Nanobody design review: bacterial Hsp15

The nanobody covers a patch of beta strands and adjoining loops on Hsp15, a bacterial ribosome-associated heat shock protein. This surface mixes polar side chains and exposed backbone with a few hydrophobic residues. All structures and effects described here come from a structural model, so they are plausible predictions that no measurement has verified.

Target sequence: MSSGNNSRIDKFLWSVRLFKTRALAAEACRAGRVKMNNLVLKASHEVKIGEVYIIAVDHIHRQVQVKALPAGRIGAQLVEQYIVDLTPADEYSRMSAIRQSGFESRDRGAGRPTKRDRRDIERLKQHIG

Starting nanobody: QVQLVESGGGSVQAGGSLRLSCAASGKLSSIVLMGWFRQAPGKEREGVAALYRTAGLTYYADSVKGRFTVSLDNAKNTVYLQMNSLKPEDTALYYCAAARRGSSDPLNPDDMDYWGQGTQVTVSA

Numbering runs sequentially along each chain and follows no antibody scheme. At the start, the binder's CDR1 meets target P88 and D90, its CDR2 meets target L86 and Q65, and its CDR3 lies along target N37, N38, V52, I54 and Q63. Each step makes substitutions in the binder and is compared with the working design, the best one up to that point.

Step 1. R101->G and S103->R are made together in CDR3. R101 hydrogen-bonds to target N38 and packs against I54, while S103 only grazes target N37 and V52. Scored against the working design, the variant is predicted to bind worse, and it is set aside. G101 keeps just a faint contact with target I54 and Q63, and R103 engages no more than serine does. Losing the side chain at 101 is the likelier cause, although the pairing leaves that open.

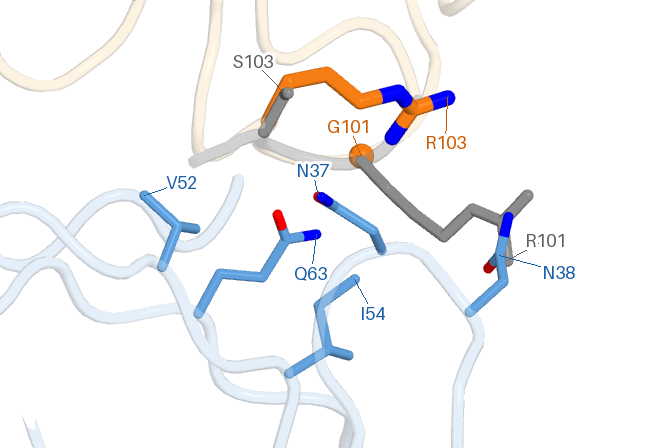
R101->G and S103->R near target N37, N38, V52, I54 and Q63, with old side chains in gray, new ones in orange and target residues in blue. Here and below, any dashes link polar atoms that lie close in one sampled model; the text follows the consensus of the predictions, so the two can differ.

Step 2. S29->N in CDR1 is paired with A55->L in CDR2. S29 hydrogen-bonds to target D90 and rests against it, and A55 lightly brushes target V84 and L86. The mutant should bind far less avidly than the working design and is dropped. The model cannot place it reliably on the target, so there are no new contacts to read. Either larger side chain might crowd the interface, but neither can be singled out.

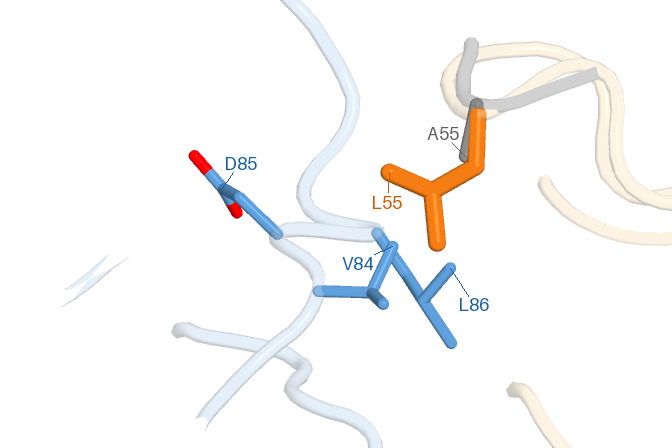
A55->L near target V84, D85 and L86, with the variant laid onto the earlier design's pose.

Step 3. D111->Y changes a CDR3 aspartate that makes only slight contact with target N37. Predicted binding is stronger than that of the working design, and the substitution is carried forward. Y111 now packs against target N37. A flat aromatic ring can lie against an asparagine amide, and it probably covers surface that the short, charged aspartate leaves exposed.

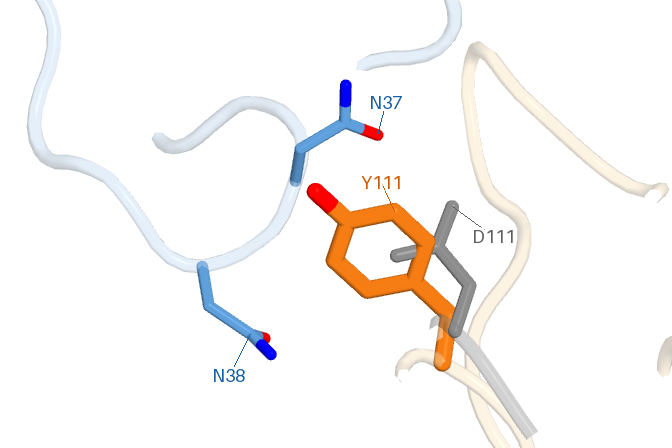
D111->Y beside target N37 and N38.

Step 4. Y111->R exchanges the ring resting on target N37 for a long, positively charged side chain. The prediction is a worse binder, so Y111 stays. R111 still packs against target N37, which means the contacts alone do not explain the drop. A rigid, neutral ring may suit this spot better than a flexible, charged chain.

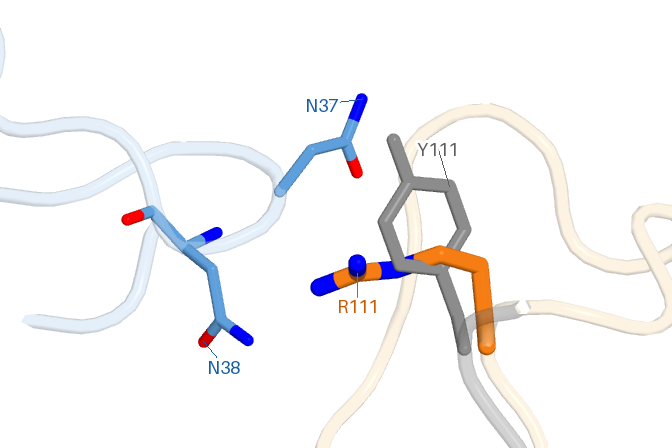
Y111->R beside target N37 and N38.

Step 5. S104->Q alters a closely fitted CDR3 serine. It packs against target M36, hydrogen-bonds through its backbone to N37, and also bonds to the backbone of target V52. With S104->Q in place, predicted binding falls, and the serine is kept. Q104 rests against target E51 instead, the serine's contacts disappear, and binder S103 loses the hydrogen bond it makes to target N37 in the working design. Glutamine seems too long to sit where serine does, and the disturbance spreads to its neighbor.

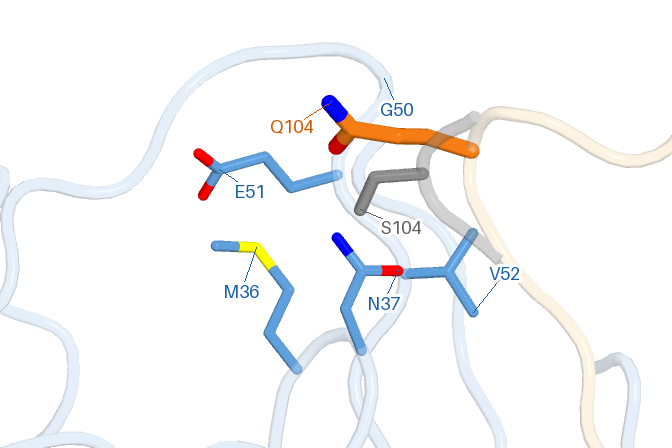
S104->Q among target M36, N37, G50, E51 and V52.

Step 6. Y59->W in CDR2 comes with Y111->P in CDR3. Y59 hydrogen-bonds to target Q65, and Y111 lies against target N37. Set against the working design, the variant is judged far worse in modelled binding and is discarded. W59, lacking the tyrosine hydroxyl, only skims target Q65, and P111 makes no lasting contact. Proline may also constrain the loop's backbone. Both sites lose an interaction, so the cost cannot be divided between them.

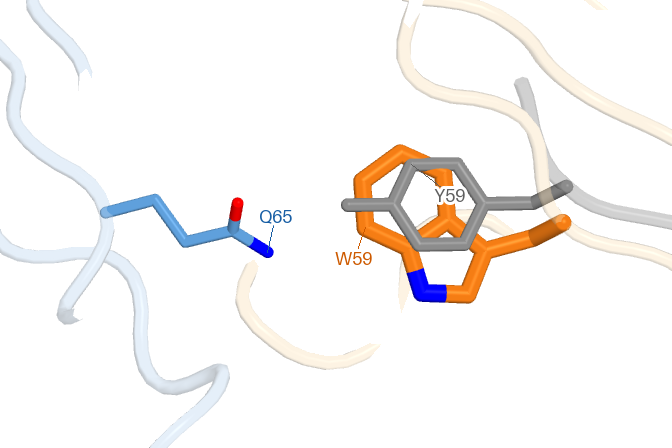
Y59->W next to target Q65.

Step 7. S30->P in CDR1 is combined with Y52->M in CDR2. S30 sits at the fringe of target P88 and D90, and Y52 packs against target L86. This mutant is expected to bind much less avidly, and the working design stands. No dependable binding position emerges. Proline could reshape CDR1, or methionine could be a poor stand-in for the ring on target L86, but the result does not separate these possibilities.

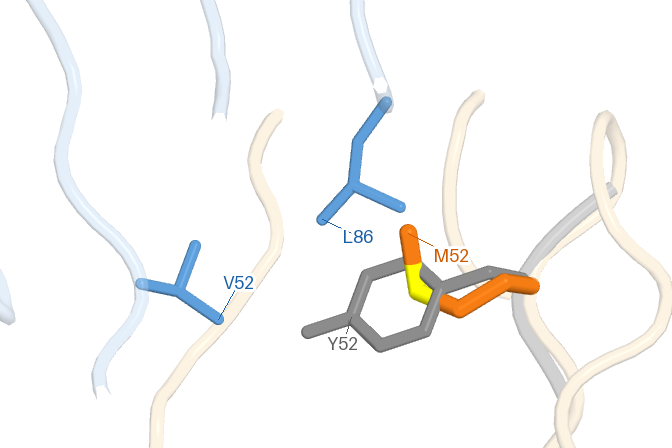
Y52->M near target V52 and L86, with the variant laid onto the earlier design's pose.

Step 8. R101->G is made alone, in the design that now carries Y111. The arginine it removes hydrogen-bonds to target N38. Computed binding is far weaker than that of the working design, so R101 remains. As in step 1, G101 is left with only glancing contact to target I54 and Q63. This time the loss belongs to position 101, probably because glycine both empties the site and makes CDR3 more flexible.

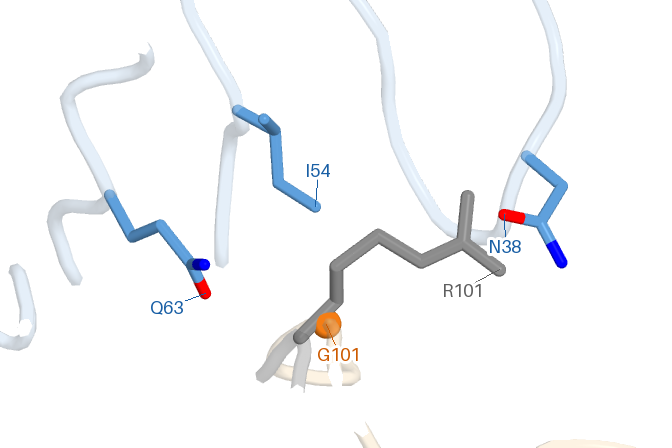
R101->G near target N38, I54 and Q63.

Step 9. G56->D in CDR2 accompanies R101->Y in CDR3. G56 has no consistent contact with the target, and R101 makes its hydrogen bond to target N38. The prediction is a better binder, and both substitutions enter the working design. Y101 gives up that bond and packs against target I54, H61 and Q63. D56 stays clear of the target, but nearby binder T54 now rests on target L86 and hydrogen-bonds to its backbone. The ring may fill its site better than arginine does, and D56 may help position CDR2. Neither is tested alone, so the credit goes to the pair.

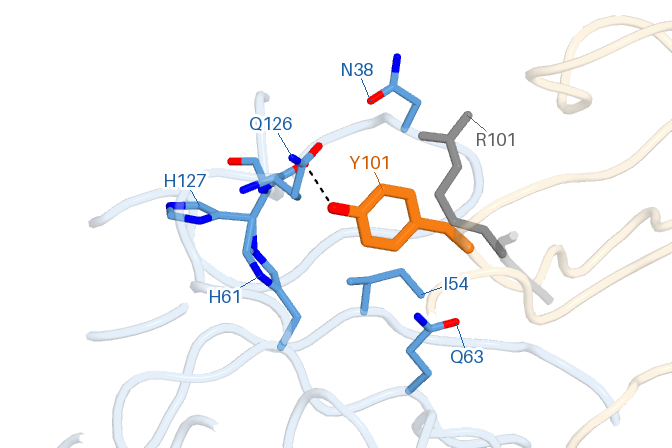
R101->Y among target N38, I54, H61, Q63, Q126 and H127.

Step 10. S30->N in CDR1 is made with R100->K in CDR3. S30 is in marginal contact with target P88 and D90, and R100 hydrogen-bonds through its backbone to target Q63. With both in place, modelled binding falls sharply, and neither is kept. The variant finds no well-defined position on the target. Lysine preserves the charge and could make the same backbone bond, so the known contacts do not account for a loss this large.

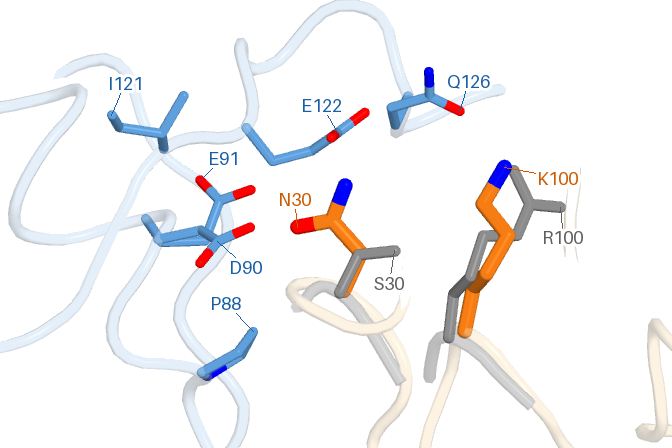
R100->K and S30->N near target P88, D90, E91, I121, E122 and Q126, with the variant laid onto the earlier design's pose.

Step 11. Y52->F is paired with Y101->Q. Y52 lies against target L86, and Y101 against target I54, H61 and Q63. Compared with the working design, the variant is predicted to bind far worse and is rejected. Its placement on the target is too uncertain to interpret. Glutamine removes the ring at 101, the bigger chemical change, but the hydroxyl lost at 52 may matter too.

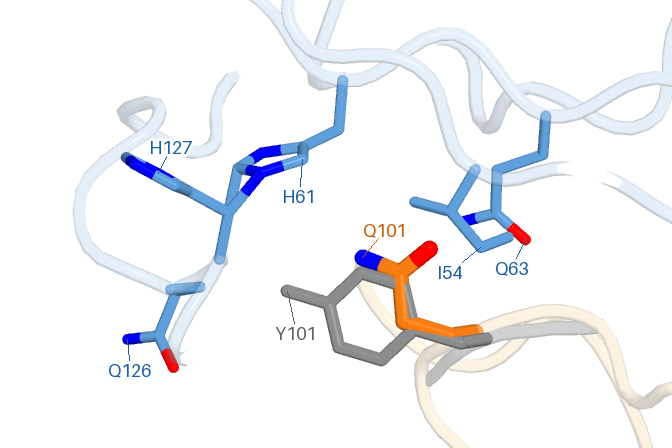
Y101->Q near target I54, H61, Q63, Q126 and H127, with the variant laid onto the earlier design's pose.

Step 12. S104->K returns to the serine that packs against target M36 and hydrogen-bonds to N37 and the V52 backbone. The mutant should bind far less avidly, so S104 stays. K104 lies against target G50 and E51, and the nanobody shifts on the target. Bringing a positive charge near the glutamate evidently does not make up for the lost contacts. Together with step 5, this suggests that the site has no room for a long side chain.

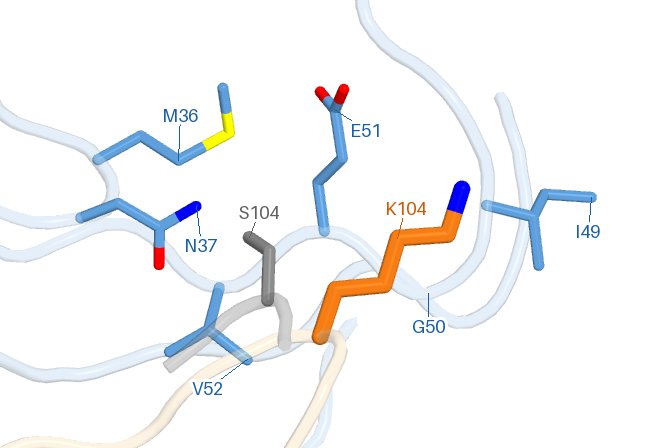
S104->K among target M36, N37, I49, G50, E51 and V52.

Step 13. S29->V and Y101->F each remove a hydroxyl. S29 hydrogen-bonds to target D90, and Y101 packs against target I54, H61 and Q63. Predicted binding is about on par with that of the working design, which is left unchanged. F101 keeps the tyrosine's contacts, while V29 rests against target D90 without a hydrogen bond. Unless opposite effects cancel, neither hydroxyl contributes much, and the ring is what counts at 101.

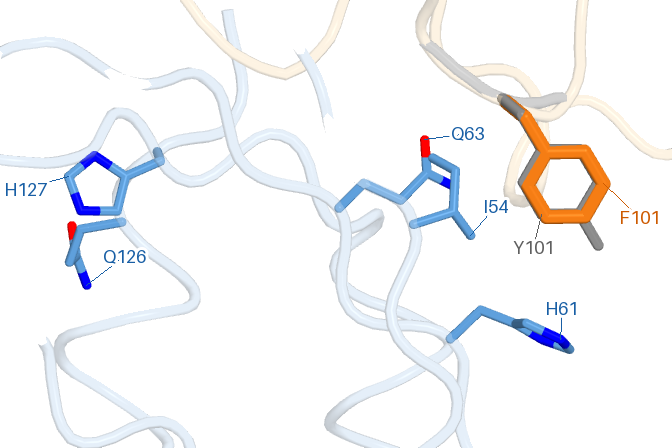
Y101->F among target I54, H61, Q63, Q126 and H127.

Step 14. K27->Y replaces a CDR1 lysine that has no persistent contact with the target. The prediction is essentially no change in binding, and K27 is retained. Y27 does form a hydrogen bond to target D90. At this edge of the interface, such a bond may do little more than replace one made with water.

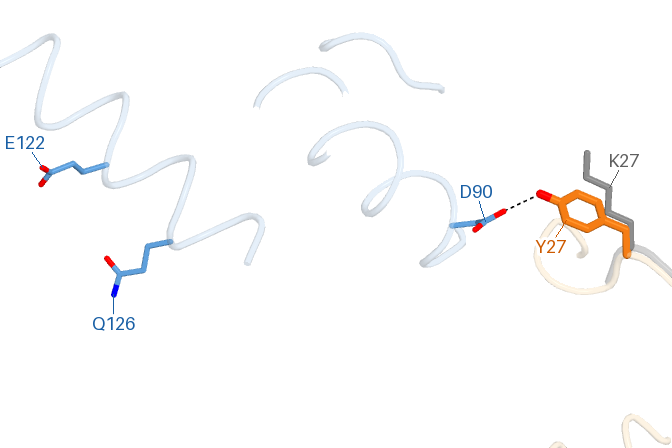
K27->Y near target D90, E122 and Q126.

Step 15. V32->F in CDR1 and Y52->W in CDR2 enlarge two side chains at once. V32 packs against target P88, and Y52 against target L86. With the pair in place, computed binding drops steeply, and the working design holds. The model settles on no trustworthy arrangement for the complex. The added bulk may overcrowd this target loop, though either substitution could be responsible.

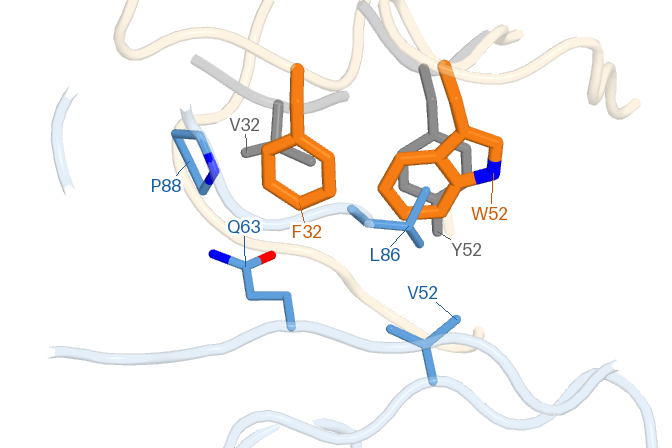
V32->F and Y52->W near target V52, Q63, L86 and P88.

The best design overall is the one from step 9, carrying G56->D, R101->Y and D111->Y. It is predicted to bind far better than the starting nanobody, and its interface is modelled with confidence.

Final nanobody: QVQLVESGGGSVQAGGSLRLSCAASGKLSSIVLMGWFRQAPGKEREGVAALYRTADLTYYADSVKGRFTVSLDNAKNTVYLQMNSLKPEDTALYYCAAARYGSSDPLNPDYMDYWGQGTQVTVSA

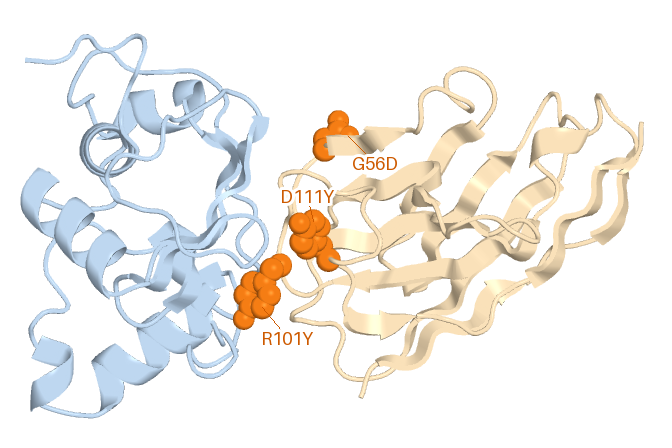
The whole final complex, with the target in pale blue, the binder in pale orange and the side chains that differ from the start as orange spheres.

For this target, the predictions favor a CDR3 that combines aromatic packing with closely fitted hydrogen bonds. Binder position 101 suits a ring, tyrosine or apparently phenylalanine, against target I54, H61 and Q63, and glycine there is costly. Position 111 favors tyrosine against target N37 over aspartate or arginine. Position 104 favors a small serine that sits by target M36 and reaches the V52 backbone, and long side chains such as glutamine and lysine are best avoided. The backbone bonds from binder R100 and G102 to target Q63, and the bond from S103 to target N37, complete this part of the interface.

In the other loops, the favored design has binder Y52 and T54 on target L86, V32 on target P88, and Y59 bonded to target Q65, with D56 carried along on uncertain merit. Substitutions at 30, 32, 52, 55, 59 and 100 appear only in pairs predicted to bind far worse, so keeping those residues is prudent, although their individual importance is unproven. Hydrogen bonds to target D90 seem to offer little, and the predictions give more weight to well-fitted rings and an undisturbed S104.